The starting design was an 88-residue helical minibinder, modelled against a dATP/dGTP diphosphohydrolase N-terminal domain-containing protein.

Target sequence: MSKGKWICTECGKLEKDCLCLLDAENFEADMVNHPPHYKDASGVECCQVTDLMMFNAASCFKYLYRCGNKWDDIEDLKKAVWYAKRSYLTGDNEQPNSLEWDNNIKNIASYREGGIYKAMTAIRSYSWVAVAAFIENEIARLESEQ

Starting design: QLTEEELDKQYNKLQKEKLKRLEEKLKKKGKKKFTPIEIATLMFEAGEETSDEALKSGVLSEEDAAKIRYRSYESKDEYFFKVLEKSQ

The binder met the target with its second and third helices. From the second, Ile37, Ala40 and Phe44 gathered around the target's Phe134, with Phe44 also reaching Tyr117, Lys118 and Thr121. From the third, Arg69 formed a salt bridge with the target's Asp102, and Tyr70 lay along the stretch from Gln95 to Asp102. Further along that helix, Asp77 hydrogen-bonded to the backbone of the target's Trp128 and Val129, while Phe80 and Phe81 rested against Val129.

All structures and binding outcomes described here were computed, and none was checked by experiment. Each trial altered the working design, meaning the best one found up to that point, and was judged against it.

Trial 1 changed Phe44 to His, and predicted binding worsened sharply. The phenylalanine had lain against the target's Tyr117, Lys118, Thr121 and Phe134, whereas the variant could not be placed reliably on the target. Histidine keeps a flat ring but is smaller and more polar, which probably suited this largely nonpolar contact poorly. Phe44 stayed.

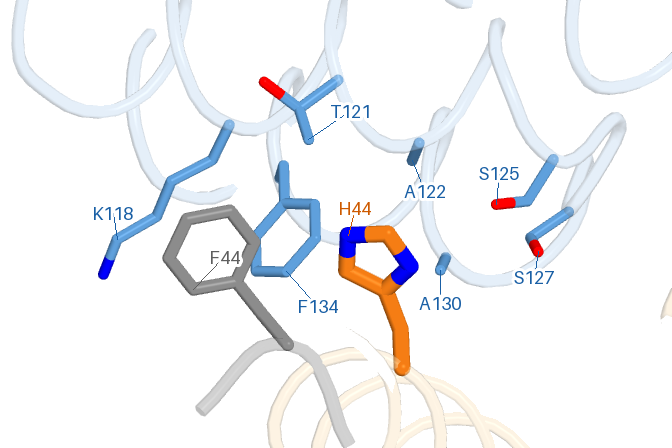
Phe44 to His near the target's Lys118, Thr121 and Phe134, with the old side chain gray, the new one orange and target residues blue. Only one of the repeated predictions is pictured each time, with dashes for its possible hydrogen bonds; the text goes by what most predictions agree on, which may be fewer bonds.

Trial 2 changed Ser75 to Ala in the third helix, and there was reason to expect much weaker binding. The serine had made no consistent contact with the target, yet without it the model found no dependable binding position. The contacts did not explain this, and Ser75 was retained.

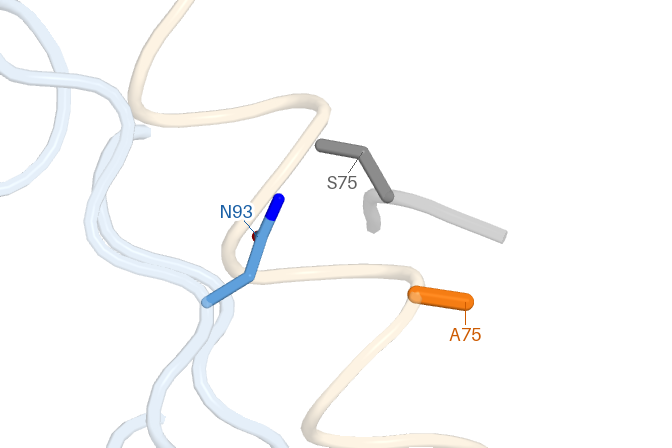
Ser75 to Ala, overlaid on the earlier pose, with the target's Asn93.

Trial 3 combined Ser51 to Met with Tyr70 to Gly, and the resulting interface was predicted to bind better. Position 51, in the second helix, had no lasting target contact as either residue. Tyr70 had made extensive contacts, including hydrogen bonds to the target's Gln95, Asn97 and Ser98, while glycine only grazed Gln95.

The binder shifted, bringing its Glu48 against the target's Thr121, Glu62 against Leu99 and Ala66 against Asp102, although Asp77 lost its hydrogen bond to Val129. Removing the ring may have allowed a better overall fit, but neither change was tested alone. Both entered the working design.

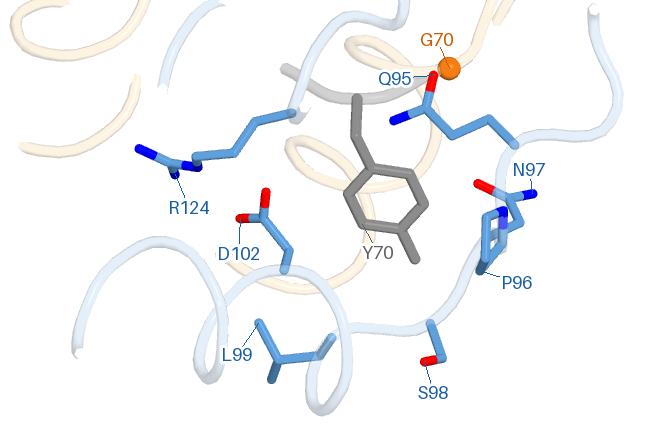
Tyr70 to Gly beside the target's Gln95, Asn97, Ser98, Leu99 and Asp102.

Trial 4 changed Thr41 to Asn in the second helix, which left the predicted interaction about as strong as before. Threonine had only brushed the target's Lys118 and Phe134, and asparagine made a hydrogen bond to Lys118. The binder's Ala66 reached Leu99 and Asp77 regained its bond to Val129, but Glu62 and Lys67 lost their contacts with the target's Leu99 and Asn97. These gains and losses may have cancelled, and the change was not kept.

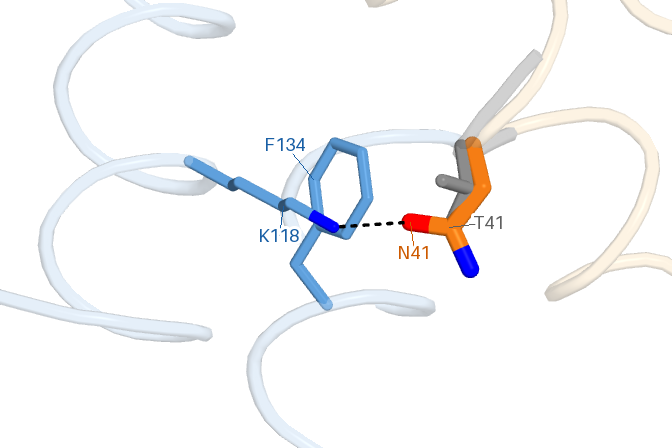
Thr41 to Asn with the target's Lys118 and Phe134.

Trial 5 changed Glu62 to Val, after which predicted affinity stood far below that of the working design. The glutamate had rested against the target's Leu99, and the variant had no trustworthy pose. Valine might seem a natural partner for leucine, but it is short, branched near the backbone and less comfortable in a helix, so it may have disturbed the binder's third helix. Glu62 remained.

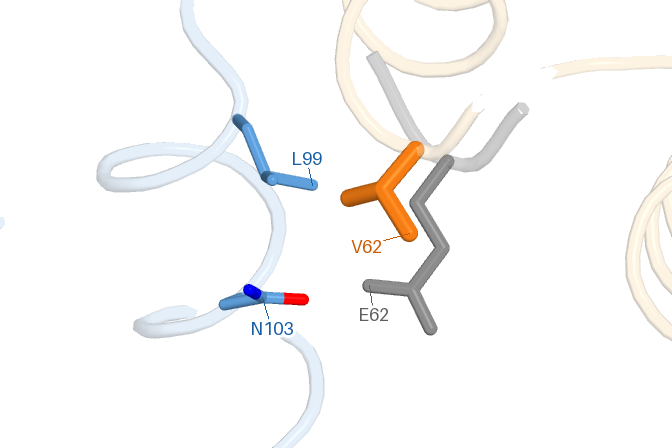
Glu62 to Val, overlaid on the earlier pose, near the target's Leu99 and Asn103.

Trial 6 swapped Asp77 to Tyr, and the design ended up a weaker binder in the prediction. In the working design, the aspartate lay against the target's Val129, and tyrosine extended this contact to Tyr88 and Trp128. However, the binder moved: Phe44 reached the target's Ala122, while Glu48 and Glu62 came away from Thr121 and Leu99. The ring seemed to win local contact at the expense of the wider fit, and it was discarded.

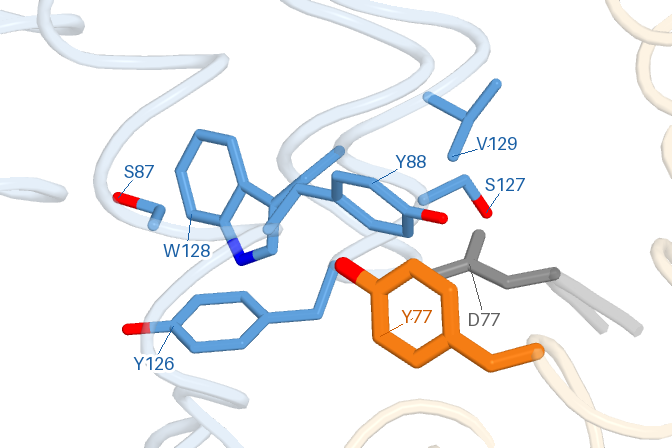
Asp77 to Tyr among the target's Tyr88, Trp128 and Val129.

Trial 7 paired Ile37 to Met with Thr41 to Met, and modelled binding worsened. Ile37 had touched the target's Ala133, Phe134 and Asn137, and its replacement let go of Phe134. Met41 took up contact with Phe134 and Asn137, Phe44 gained Ala122, and the binder's Lys67 lost Asn97. Flexible methionines may have fitted this helical surface less snugly than the compact originals, though their separate effects were unknown. Neither was carried forward.

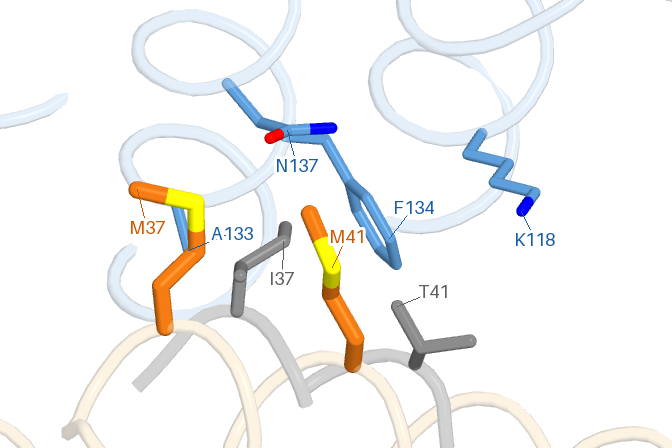
Ile37 to Met and Thr41 to Met beside the target's Lys118, Ala133, Phe134 and Asn137.

Trial 8 made the changes Phe44 to Ile and Asp77 to Trp, and the computation gave reason to expect far weaker binding. No reliable complex emerged to compare with the old contacts of Phe44 around the target's Phe134 and of Asp77 at Val129. Isoleucine lacks phenylalanine's broad face, and tryptophan is even bulkier than the tyrosine already tried at position 77. Either could have been responsible, and both were dropped.

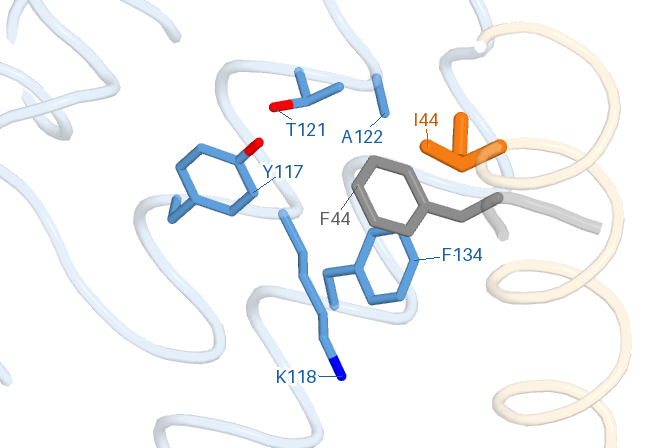
Phe44 to Ile with the target's Tyr117, Lys118, Thr121, Ala122 and Phe134.

Trial 9 changed Ala40 to Gly, giving an interface that was computed to bind worse. The alanine's methyl group had fitted against the target's Ala130 and Phe134, while glycine made only faint contact with Val129 and Ala130. The binder settled differently, with Thr41 meeting Phe134 and Phe44 meeting Ala122 and Ala130, but Ile37, Glu48 and Glu62 lost contacts. The methyl probably filled a small space and steadied the second helix, and Ala40 was kept.

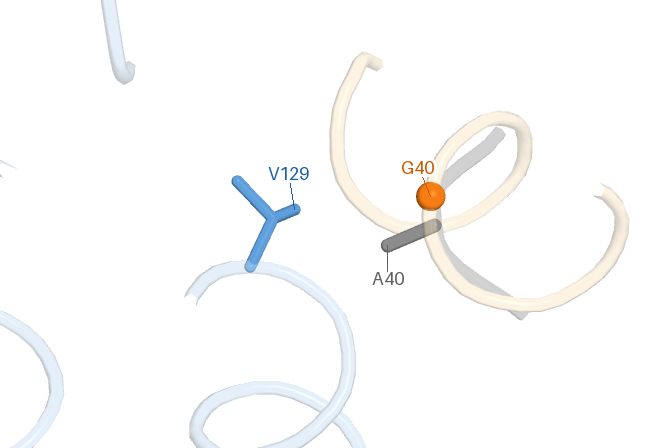
Ala40 to Gly near the target's Val129, with the old binder overlaid on the new pose.

Trial 10 changed Tyr73 to Met in the third helix, and the predicted interaction was undermined. Tyrosine had touched the target's Asn93, Ser125 and Tyr126 and hydrogen-bonded to Gln95. Methionine kept only Ser125 and Tyr126. Elsewhere, the binder's Ala66 reached Leu99 and Arg69 regained its salt bridge, while Glu48 left Thr121. Methionine apparently still took up room between the loops without offering the tyrosine's polar contact, and it was not adopted.

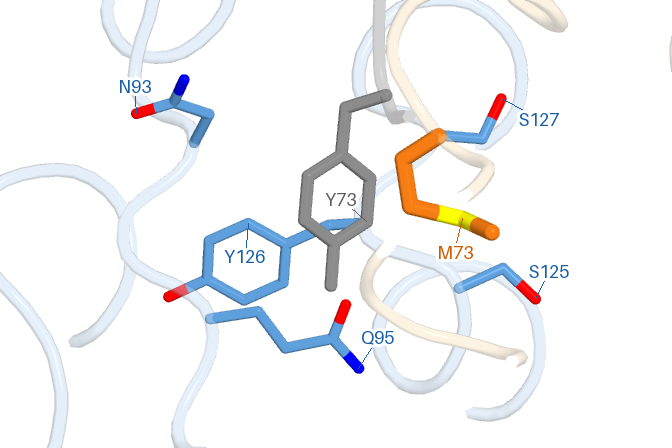
Tyr73 to Met among the target's Asn93, Gln95, Ser125 and Tyr126.

Trial 11 changed Lys76 to Asp, and computed affinity stood above that of the working design. The lysine had hydrogen-bonded to the backbone of the target's Ser125, whereas the aspartate lightly touched Ser127. The binder's Arg69 recovered its salt bridge with Asp102, although Ile37 lost Ala133 and Glu48 lost Thr121. A shorter, negatively charged side chain may have sat more easily by this loop, which follows the target's positively charged Arg124. Asp76 joined the working design.

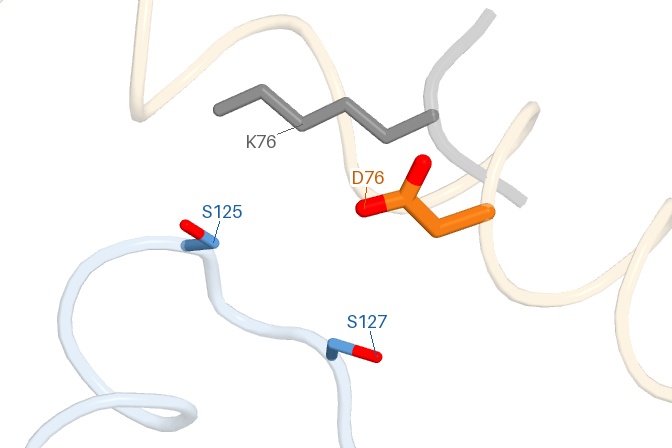
Lys76 to Asp beside the target's Ser125 and Ser127.

Trial 12 swapped Glu48 to Leu in the second helix, and the design came out a much weaker binder in the model. By then the glutamate only skimmed the target's Thr121, yet the leucine variant had no credible docked position. So slight a contact did not account for the loss, and Glu48 stayed.

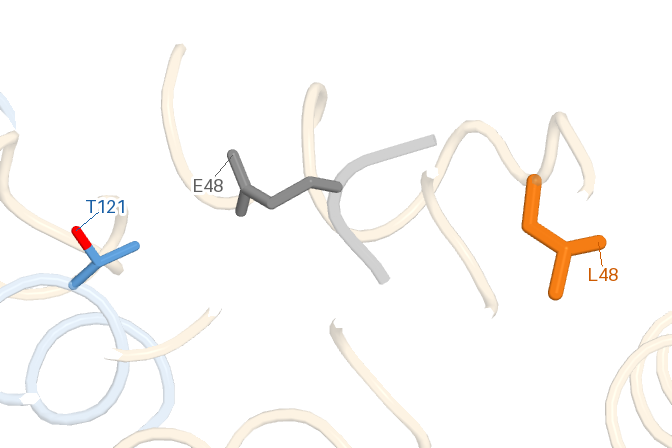
Glu48 to Leu, overlaid on the earlier pose, near the target's Thr121.

Trial 13 changed Tyr73 to Gly, and predicted binding improved greatly. The tyrosine had been lying against the target's Asn93 and Tyr126. With the side chain gone, the binder's backbone at position 73 hydrogen-bonded directly to the backbone of Ser125. Its Glu74 also gained close contact and a hydrogen bond with Asn93, and Asp76 settled against Ser127.

The likely explanation was that glycine let the helix approach the loop closely. This would also fit the methionine result, since that change had given up tyrosine's contacts without clearing the space. Gly73 was carried forward.

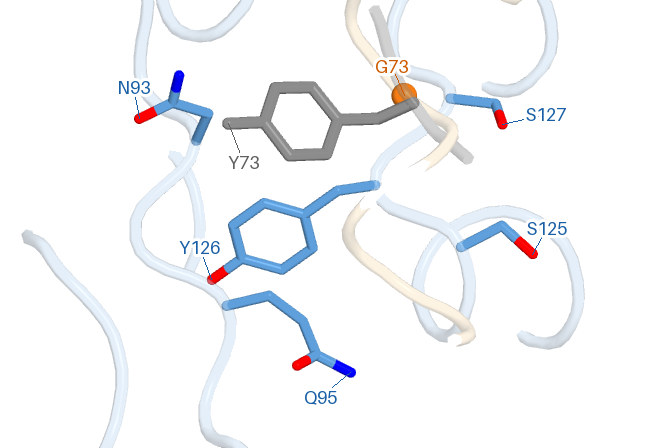
Tyr73 to Gly with the target's Asn93, Gln95, Ser125, Tyr126 and Ser127.

Trial 14 changed Arg69 to His, and weaker binding was to be expected from the model. Arginine had formed the salt bridge with the target's Asp102 and lain against Arg124 and Ser125, despite sharing Arg124's positive charge. Histidine kept only the contact with Arg124. The binder's Gly70 gained a backbone hydrogen bond to Gln95, while Glu74 fitted less closely against Asn93. Shorter and mostly uncharged, histidine probably could not replace the salt bridge, so Arg69 remained.

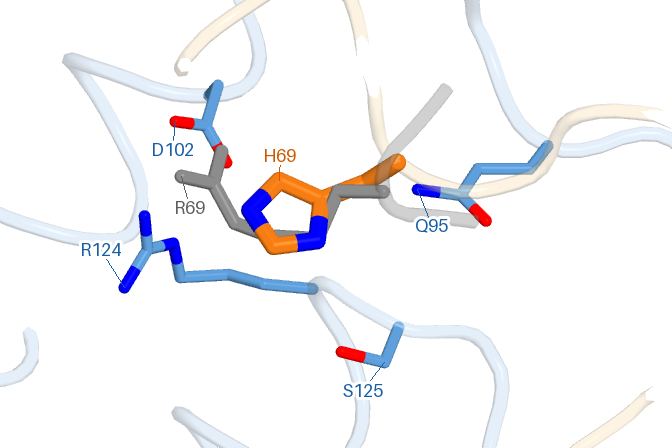
Arg69 to His near the target's Gln95, Asp102, Arg124 and Ser125.

Trial 15 changed Lys28 to Ala, and the interface was predicted to bind essentially no differently. This position lay in the first helix, where neither residue made sustained contact with the target, so an unchanged result was unsurprising. The working design kept its lysine.

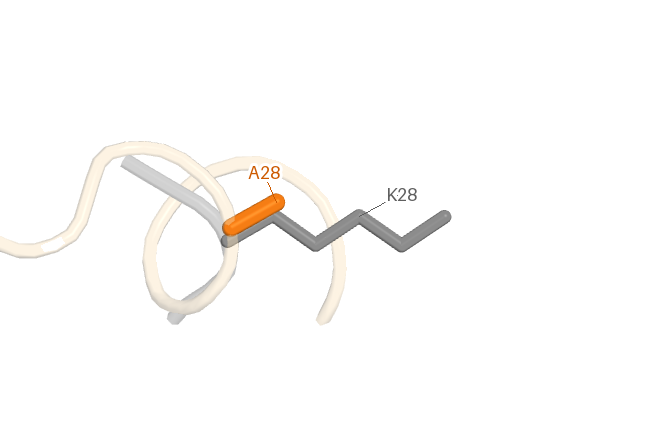
Lys28 to Ala, with no target residue close enough to be drawn.

Trial 16 changed Lys67 to Tyr in the third helix, leaving the modelled interaction largely undisturbed. Both side chains leaned on the target's Asn97, which suggested that a ring could serve here as well as lysine's long hydrocarbon stem. Offering no clear advantage, the tyrosine was not kept.

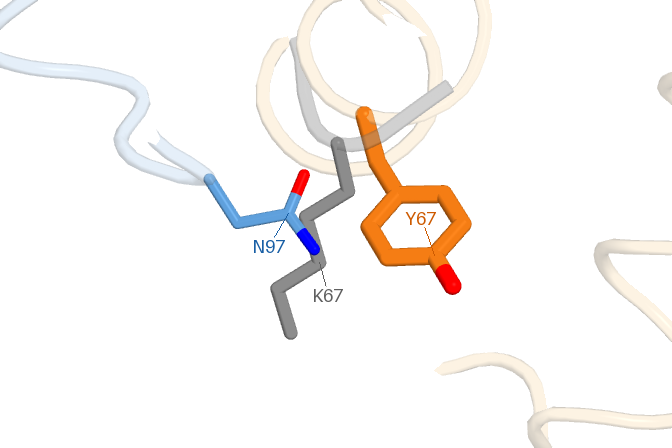
Lys67 to Tyr beside the target's Asn97.

Trial 17 combined Thr41 to Asn with Asp77 to Asn, and predicted affinity stood roughly level with that of the working design. Asn41 again hydrogen-bonded to the target's Lys118. Asn77 reproduced the aspartate's contacts with Tyr88, Ser127 and Val129, along with its hydrogen bonds to the backbone of Trp128 and Val129, although the binder's Glu74 lost hold of Asn93. Shape and the ability to accept hydrogen bonds thus seemed to matter more than charge at position 77. Neither change was adopted.

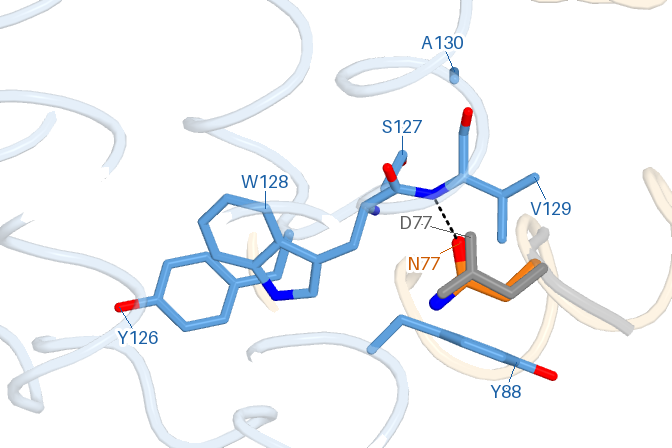
Asp77 to Asn among the target's Tyr88, Ser127, Trp128 and Val129.

The best design overall was the one from trial 13, carrying Ser51 to Met, Tyr70 to Gly, Tyr73 to Gly and Lys76 to Asp. It was predicted to bind far better than the starting design, and its interface was modelled with confidence.

Final design: QLTEEELDKQYNKLQKEKLKRLEEKLKKKGKKKFTPIEIATLMFEAGEETMDEALKSGVLSEEDAAKIRGRSGESDDEYFFKVLEKSQ

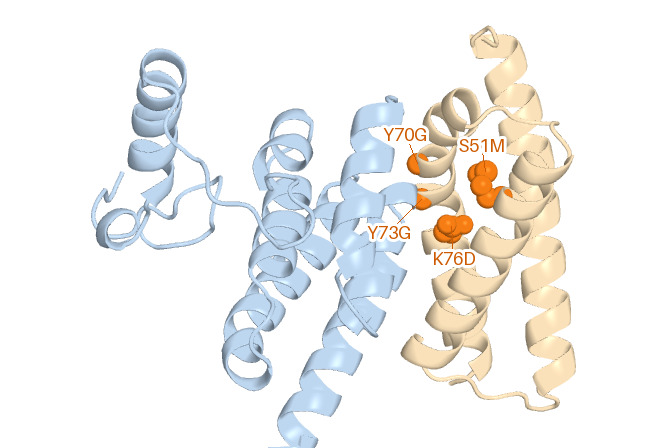
The final complex, with the target pale blue, the binder pale orange and the side chains that differ from the start as orange spheres.

Against this target, the predictions favored nonpolar side chains around the target's Phe134: a compact Ile37, a small Ala40 and an aromatic Phe44 on the binder's second helix. The binder's Phe80 and Phe81 covered the target's Val129, though they were never varied.

Along the third helix, they favored room near the target's loops and short polar side chains. Gly73 allowed backbone pairing with the target's Ser125, and Gly70 also did well, though it was only tested together with Met51. The binder's Glu74 and Asp76 hydrogen-bonded to Asn93 and Ser127, aspartate or asparagine at position 77 met the backbone of Trp128 and Val129, and the long, positive Arg69 reached Asp102.

The predictions argued against large rings at position 77, histidine at 44 or 69, glycine at 40, methionine at 73 and paired methionines at 37 and 41. They also disfavored the nonpolar replacements tried for the binder's Glu48, Glu62 and Ser75, even though those residues touched the target little or not at all.